# Designing a minibinder for an SRPBCC family protein

Target, an SRPBCC family protein from an Acidobacteriota bacterium: MRKERFTKESEVHGSPEDVFAWHEQPGAVEKLTPPWERAEVVESPGSLKAGTIVKFKVFTGPIWKLWVAEHVEYDPPRLFVDIQRQGPFAYWHHRHRFEPTGRGTTLMTDEIEYELPLSWISHLIAGNFVRSKLQRMFDYRHQVVQEAFKTIQQRDQEKQ

Starting binder: MTKEEFKEKVESDFKKFKKEAKKPNADVQNVALYAYLYLEMLKAAIEEGEEEGKDYKLFTREEFEELKEAAVEVVKTGNPEKLFEVFEEALEGK

Modelled complex:
């Protein structure tokens, strides 16, 4: 059985420390949730530290499942990692990386390894449907973070 | 791929959902979740085929809605039989 890999990278106009800290703010998870991908936070203690459990109701149309995520690695300001403890995937491993660009900005990278519970479903006629949904979701998430730092960029472009 | 080949693939995929739901340790509600996602993927595949000038349309809008409603019922009740009945009826004569 073969794991799929998804990656999204973008430049964010803030330091790795600031971009990482943005993800630690209360409400970050809600802000990162696209309006077309309904998720209701059930439990979010506001920490990215290893051992932290976050719970969501994740909806597909009127159907929902409980998603239980566990943070398993915490290396600020450069990395945090979460896995699925319970949810719709057979496997889910999500690395959030924040690397300096050398220009005072951050290369923000989401790397996901995932596996669907019905191993044959990845061979369906629609091809990369799950991959396309991930692409659309992470395009949105990266735009949200980039927009959050846009005003800071305009005001502070002399900072290095 | 021809319309008949497309239809046969859809029938084969549905049989896999049915077989999965009948396993002794089946998570029938999760099977229904993925059946719902499959219906969305199927709609997208039909639309993509239409952009390429192919006629892959198997289900009417009403049939898609009935299938989705049947999948929702499985999640609520844990009983997949109505979903399989609706799917088989929707494919009948296609």
């Amino acid at each position: 059985m073969r794991k799929e890999r998804f990656t999204k990278e973008s430049e964010v106009h803030g330091s790795p420390e600031d971009v990482f800290a943005w993800h630690e703010q209360p409400g970050a998870v809600e802000k990162l949730t696209p309006p077309w991908e309904r998720a209701e936070v059930v439990e979010s203690p506001g920490s990215l530290k290893a051992g932290t459990i976050v719970k969501f109701k994740v909806f597909t149309g009127p159907i929902w499942k409980l998603w239980v995520a566990e943070h398993v690695e915490y290396d600020p300001p450069r990395l945090f990692v979460d896995i699925q403890r319970q949810g719709p995937f057979a496997y889910w491993h999500h690395r959030h990386r924040f690397e300096p660009t050398g220009r005072g900005t951050t290369l923000m990278t989401d790397e996901i390894e995932y596996e669907l519970p019905l191993s044959w479903i990845s061979h369906l006629i629609a091809g990369n449907f799950v991959r396309s949904k991930l692409q659309r979701m992470f395009d949105y998430r990266h735009q949200v973070v980039q927009e959050a730092f846009k005003t800071i960029q305009q005001r502070d472009q002399e900072k290095q | 791929m021809t319309k008949e080949e497309f239809k046969e693939k859809v029938e084969s995929d549905f049989k896999k959902f049915k077989k999965e739901a009948k396993k002794p340790n089946a998570d029938v509600q999760n099977v229904a979740l993925y059946a719902y996602l499959y219906l969305e993927m199927l709609k997208a595949a039909i639309e993509e085929g239409e952009e390429e000038g192919k006629d892959y349309k198997l289900f009417t809008r009403e049939e898609f809605e009935e299938l989705k409603e049947a999948a929702v019922e499985v999640v609520k009740t844990g009983n997949p039989e109505k979903l399989f009945e609706v799917f088989e009826e929707a494919l009948e004569g296609k």

The structures and binding effects described here, however plausible, are computed predictions rather than measurements.

## Tyr36 to Ala, Leu37 to Ser

Q: Assume the binder's Tyr36 becomes Ala and Leu37 becomes Ser. Is binding predicted to drop?

A: Yes, sharply. In the starting binder, which is the working design for now, both sit in helix 2. Tyr36 lies across the target's turn from Thr60 to Ile63, and Leu37 touches Thr60. The variant has no reliable modelled placement, probably because such small side chains leave the turn uncovered.

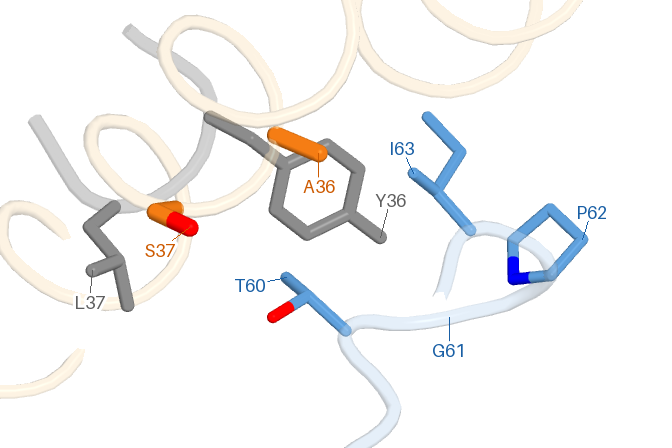
Tyr36 to Ala and Leu37 to Ser near target Thr60 to Ile63, with old side chains gray, new ones orange and target residues blue. Only one of the repeated predictions is pictured each time, with dashes for its possible hydrogen bonds; the text goes by what most predictions agree on, which may be fewer bonds.

## Phe6 to Tyr, Asn30 to Ser

Q: Would predicted binding be better or worse after Phe6 to Tyr and Asn30 to Ser?

A: Neither, it should be similar, so the working design stays. Position 6, in helix 1, makes no lasting target contact with either ring. In helix 2, Ser30 loses the packing of Asn30 against target Lys65 but still hydrogen-bonds to it, which may be enough.

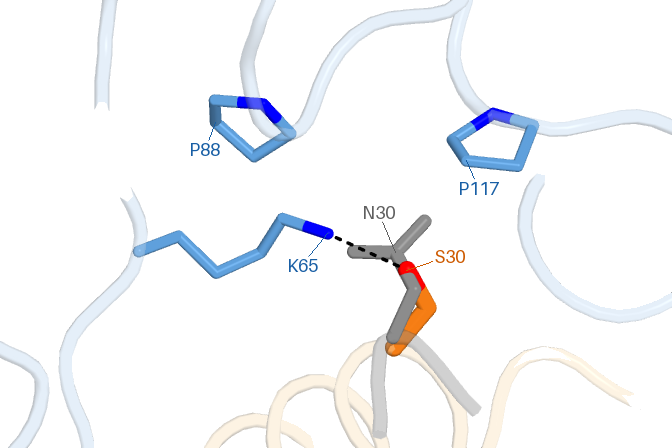
Asn30 to Ser, with target Lys65, Pro88 and Pro117.

## Asp13 to Leu, Leu33 to Asp, Glu66 to Lys

Q: Is the variant with Asp13 to Leu, Leu33 to Asp and Glu66 to Lys predicted to bind worse than the working design?

A: Yes, much worse, and its position on the target is uncertain. In the working design, Asp13 in helix 1 touches target Leu124, Leu33 in helix 2 rests on target Thr60, Ile63 and Lys65, and Glu66 in helix 3 lies outside the interface. Burying a charge at 33 could be costly, though the replacements cannot be judged separately.

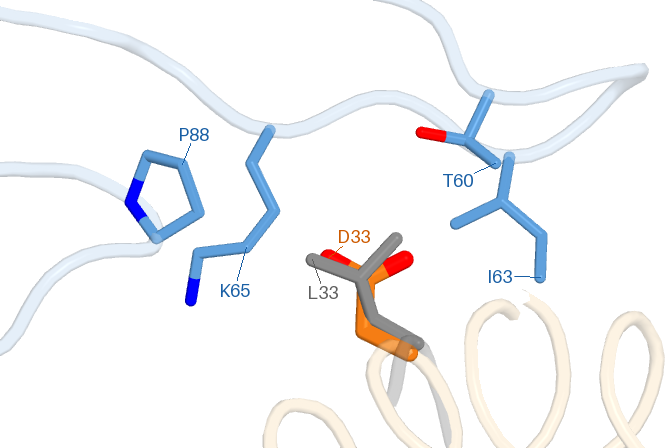
Leu33 to Asp, overlaid on the earlier design's pose, with target Thr60, Ile63, Lys65 and Pro88.

## Val28 to Ala, Gln29 to Asn, Asn30 to Asp

Q: Suppose helix 2 receives Val28 to Ala, Gln29 to Asn and Asn30 to Asp. Does predicted binding fall?

A: No, it rises greatly, and this becomes the working design. Asn29 hydrogen-bonds to the backbone of target Trp64, where Gln29 had no stable contact. Asp30 turns the hydrogen bond with target Lys65 into a salt bridge, pairing opposite charges. Position 28 stays out of contact.

Elsewhere, the binder's Asp13 gains a hydrogen bond to target Ser122. Its Met1 now meets target Leu124, which Asp13 and Tyr38 leave. The new polar pairings plausibly drive the gain, but none is tested alone.

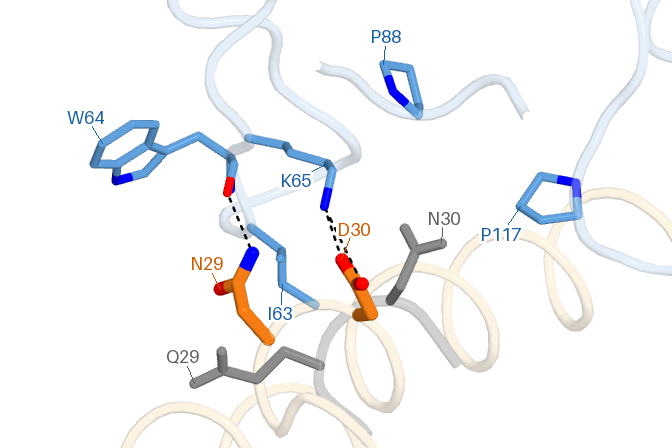
Asn30 to Asp and Gln29 to Asn, with target Ile63, Trp64 and Lys65.

## Met1 to Ile, Asn29 to Met, Leu42 to Ile

Q: Is the binder expected to do better or worse with Met1 to Ile, Asn29 to Met and Leu42 to Ile?

A: Much worse. Met29 only grazes target Ile63 and Trp64, and lacks the amide that likely anchors Asn29 to the Trp64 backbone. At the start of the chain, Ile1 loses target Leu124, while Ile42 in helix 2 gives up a faint contact with target Ile125.

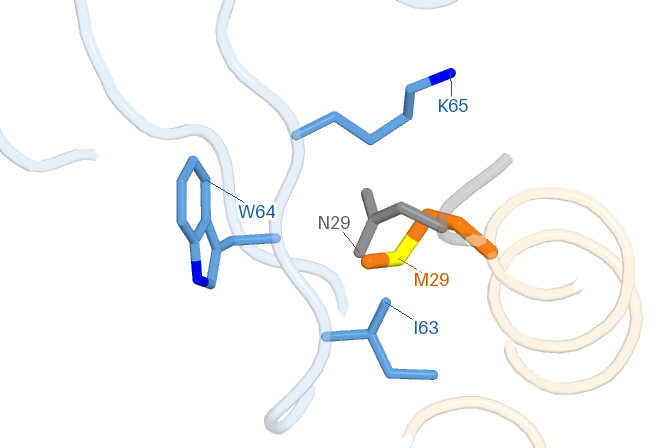
Asn29 to Met, with target Ile63, Trp64 and Lys65.

## Asp13 to Tyr, Lys16 to Tyr, Ala44 to Gly

Q: Does the variant with Asp13 to Tyr, Lys16 to Tyr and Ala44 to Gly have weaker predicted binding than the working design?

A: Yes, far weaker, with no dependable model of the complex. In the working design's helix 1, Asp13 hydrogen-bonds to both the backbone and side chain of target Ser122, and Lys16 leans on target Trp120. Ala44 in helix 2 touches target Phe129. The tyrosines may crowd the target's loop, and glycine may loosen the binder's helix.

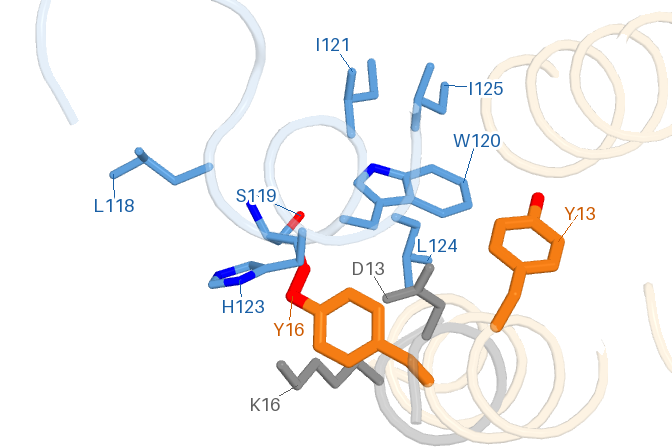
Asp13 to Tyr and Lys16 to Tyr, with target Trp120, Ile121 and Leu124.

## Asp13 to Ile, Met41 to Ile

Q: Assume Asp13 and Met41 each become Ile. Is binding predicted to decline?

A: Yes, so the working design is unchanged. Ile13 still touches target Trp120, but its hydrocarbon side chain cannot hydrogen-bond to Ser122. In helix 2, Met41 reaches target Ile121, Ala126 and Phe129, whereas the shorter, branched Ile41 meets Ile125 and Phe129. The binder's Met1, Leu37 and Tyr38 also lose contacts, suggesting a poorer fit along the target's helix.

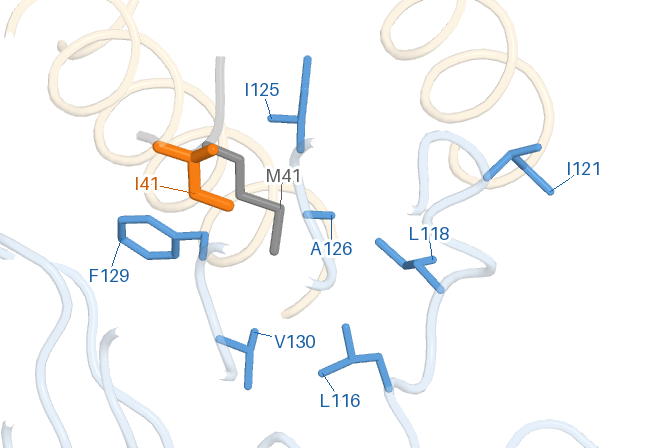
Met41 to Ile, with target Ile121, Ile125, Ala126 and Phe129.

## Asp13 to Leu, Tyr34 to Ser, Tyr36 to Trp

Q: Would Asp13 to Leu, Tyr34 to Ser and Tyr36 to Trp make predicted binding better or worse?

A: Worse, by a wide margin. Leu13 makes no lasting target contact. Tyr34 in helix 2 hydrogen-bonds to the backbone of target Pro88 and lies against Pro117 and Leu118, but little Ser34 merely brushes target Trp120. Trp36 covers the same turn as Tyr36, so the losses at 13 and 34 are the likelier causes.

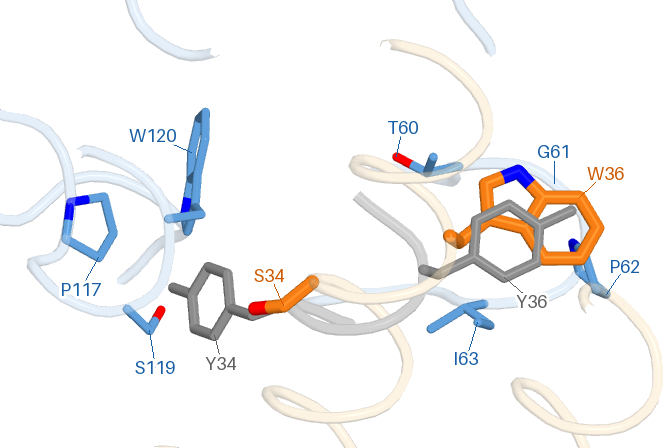
Tyr36 to Trp and Tyr34 to Ser, with target Thr60 to Ile63, Pro117 and Trp120.

## Phe6 to Trp, Asp13 to Leu

Q: Is the variant with Phe6 to Trp and Asp13 to Leu a poorer predicted binder than the working design?

A: Yes, far poorer, and it finds no convincing placement. In the working design, Phe6 now touches target Ile125, where a larger ring may not fit. Leu13 again lacks the carboxylate that pairs with target Ser122. The repeated losses suggest that Asp13 matters, although it is never replaced alone.

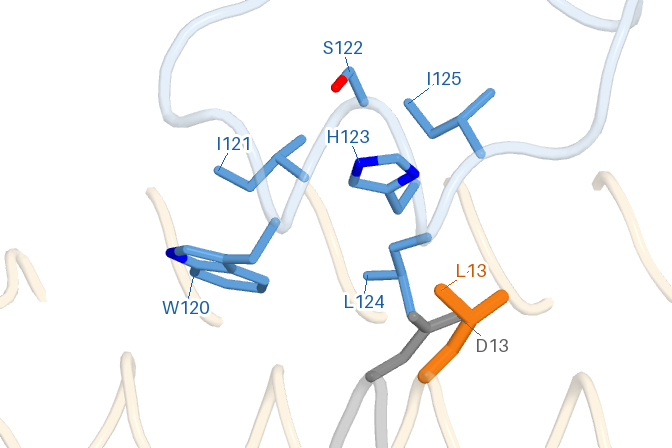
Asp13 to Leu, with target Trp120, Ile121, Ser122 and Leu124.

## Asn29 to Val, Tyr38 to Ile

Q: Suppose Asn29 to Val and Tyr38 to Ile are introduced. Is binding expected to drop?

A: Yes, steeply. Val29 touches target Lys65 but, like Met29, offers no side-chain hydrogen bond to Trp64. Tyr38 in helix 2 spans target Trp120, Ile121 and Ile125, while Ile38 keeps only Ile121. The binder's Met1, Leu33 and Leu37 shed contacts too, and a new one between its Ala32 and target Ile63 apparently cannot compensate.

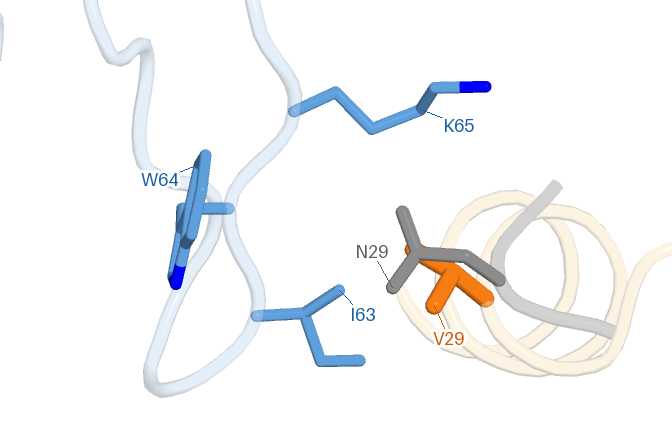
Asn29 to Val, with target Ile63, Trp64 and Lys65.

## Lys9 to Ala, Glu85 to Lys

Q: Is binding modelled as better or worse after Lys9 to Ala and Glu85 to Lys?

A: Better, and both replacements enter the working design. Lys9 in helix 1 only skims target Ser122, whereas Ala9 nestles against Leu124, and the binder's Val10 gains contact with target Ile125. A small nonpolar side chain may let these surfaces approach more closely. Position 85 in helix 4 has no stable target contact either way, so the contacts do not reveal its contribution.

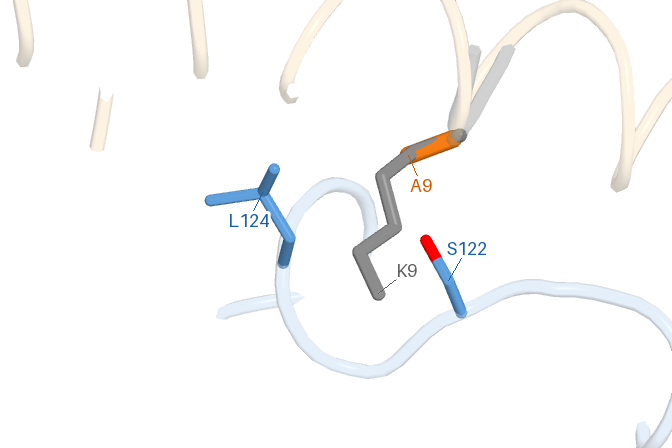
Lys9 to Ala, with target Ser122 and Leu124.

## Ala9 to Val, Phe17 to Leu, Tyr36 to Phe

Q: Is the variant with Ala9 to Val, Phe17 to Leu and Tyr36 to Phe predicted to bind less well than the working design?

A: Yes, it binds less well in the prediction. Val9 touches target Leu124 and Ile125, but the binder's Val10 loses Ile125. Leu17 in helix 1 still meets target Trp120, and Phe36 still covers the turn. With so little changed, the contacts do not clearly explain the decline.

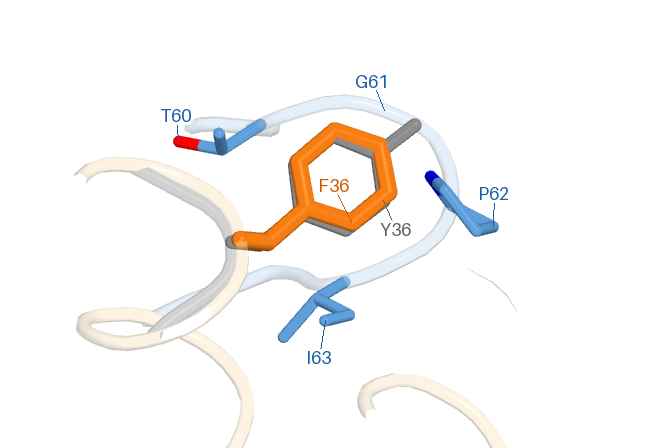
Tyr36 to Phe, with target Thr60, Gly61, Pro62 and Ile63.

## Glu40 to Asp, Ala71 to Ser

Q: Assume Glu40 becomes Asp and Ala71 becomes Ser. Does predicted binding weaken?

A: No, it stays about level, and the working design is retained. The shorter Asp40 in helix 2 still touches target Phe129. Position 71 in helix 3 only grazes target Ile63 before and after, so these conservative replacements seem to disturb little.

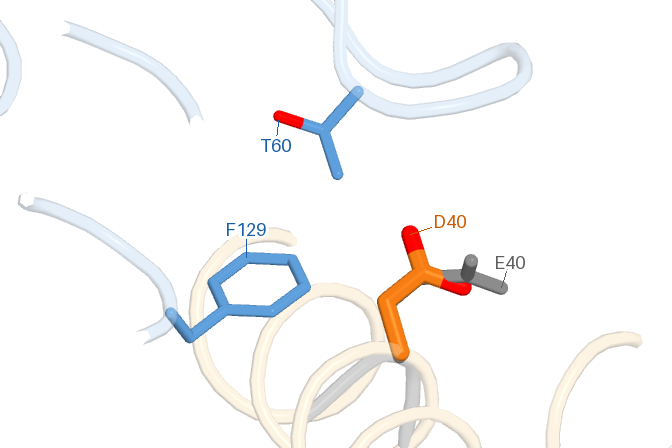
Glu40 to Asp, with target Thr60 and Phe129.

## Leu33 to Phe, Leu37 to Ala, Val72 to Asp

Q: Would predicted binding be better or worse with Leu33 to Phe, Leu37 to Ala and Val72 to Asp?

A: Much worse. Phe33 extends beyond target Ile63 and Lys65 to Thr60, Trp64 and Pro88. However, Ala37 loses target Phe129 and scarcely reaches Thr60. In helix 3, Val72 rests on target Pro62 and Ile63, while Asp72 keeps only Pro62 and puts a charge beside this nonpolar patch. These losses may outweigh the ring's wider reach.

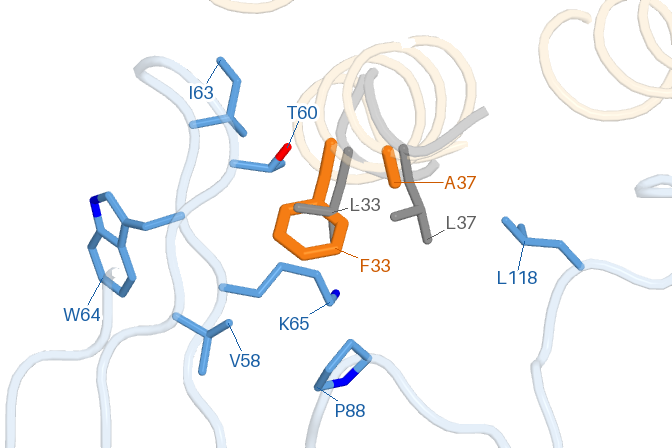
Leu33 to Phe and Leu37 to Ala, with target Thr60, Ile63, Trp64, Lys65 and Pro88.

## Leu33 to Phe, Val75 to Asp

Q: Is the variant with Leu33 to Phe and Val75 to Asp expected to bind worse than the working design?

A: No, predicted binding is better, and both replacements are kept. Phe33 again spreads over target Thr60, Ile63, Trp64, Lys65 and Pro88, this time with Leu37 and Val72 intact. The binder's Asn29 adds a hydrogen bond to Lys65, and its Ala32 meets Ile63. Asp75 in helix 3 largely gives up the contact that Val75 makes with Ile63, so the ring is the likelier source of the gain. This also points to Ala37, Asp72 or both as the cause of the previous variant's loss.

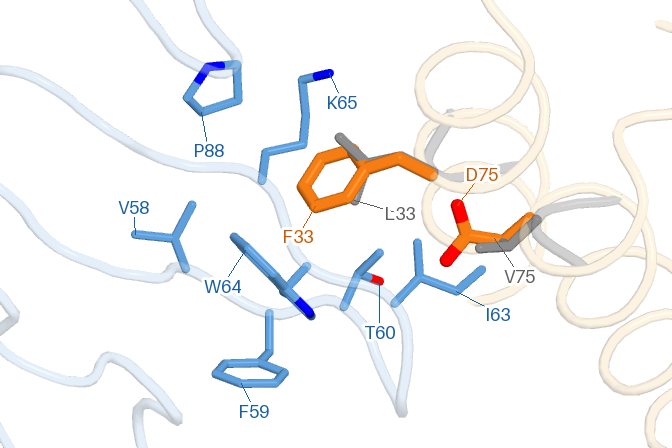
Leu33 to Phe and Val75 to Asp, with target Thr60, Ile63, Trp64, Lys65 and Pro88.

## The resulting design

The best design overall: MTKEEFKEAVESDFKKFKKEAKKPNADANDVAFYAYLYLEMLKAAIEEGEEEGKDYKLFTREEFEELKEAAVEVDKTGNPEKLFKVFEEALEGK

It carries Lys9 to Ala, Val28 to Ala, Gln29 to Asn, Asn30 to Asp, Leu33 to Phe, Val75 to Asp and Glu85 to Lys. Its interface is modelled with confidence, and its predicted binding is far better than that of the starting binder.

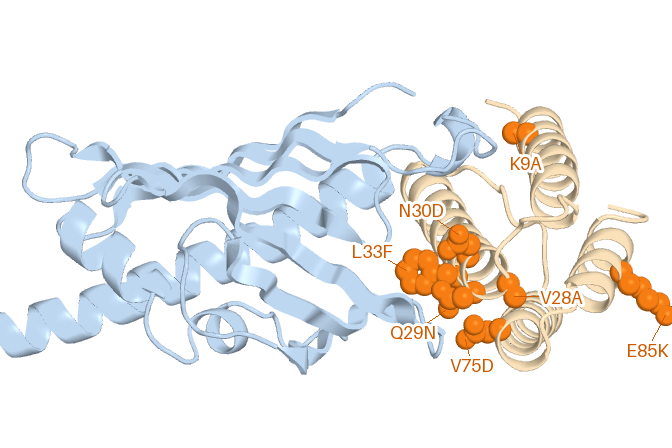
The whole final complex, with the target pale blue, the binder pale orange and side chains that differ from the start as orange spheres.

## What this target wants from a binder

Around the target's Thr60 to Lys65, the predictions favor nonpolar cover with precise polar partners. On the binder, that means Phe33 and Tyr36 over the turn and its strands, Val72 against Pro62 and Ile63, Asn29 at the Trp64 backbone, and Asp30 opposite Lys65.

Along the target's Pro117 to Phe129, they favor large side chains in helix 2: Tyr34, which also bonds to the Pro88 backbone, along with Leu37, Tyr38 and Met41. In helix 1 they favor a small Ala9 against Leu124 and a polar Asp13 at Ser122.

They argue against nonpolar or bulky replacements at 13 and 29, smaller side chains at 34, 36, 37 and 38, and Asp at 33 or 72. Conservative changes at 40 and 71 appear tolerated. Since every variant combines replacements, each single-position preference remains an inference.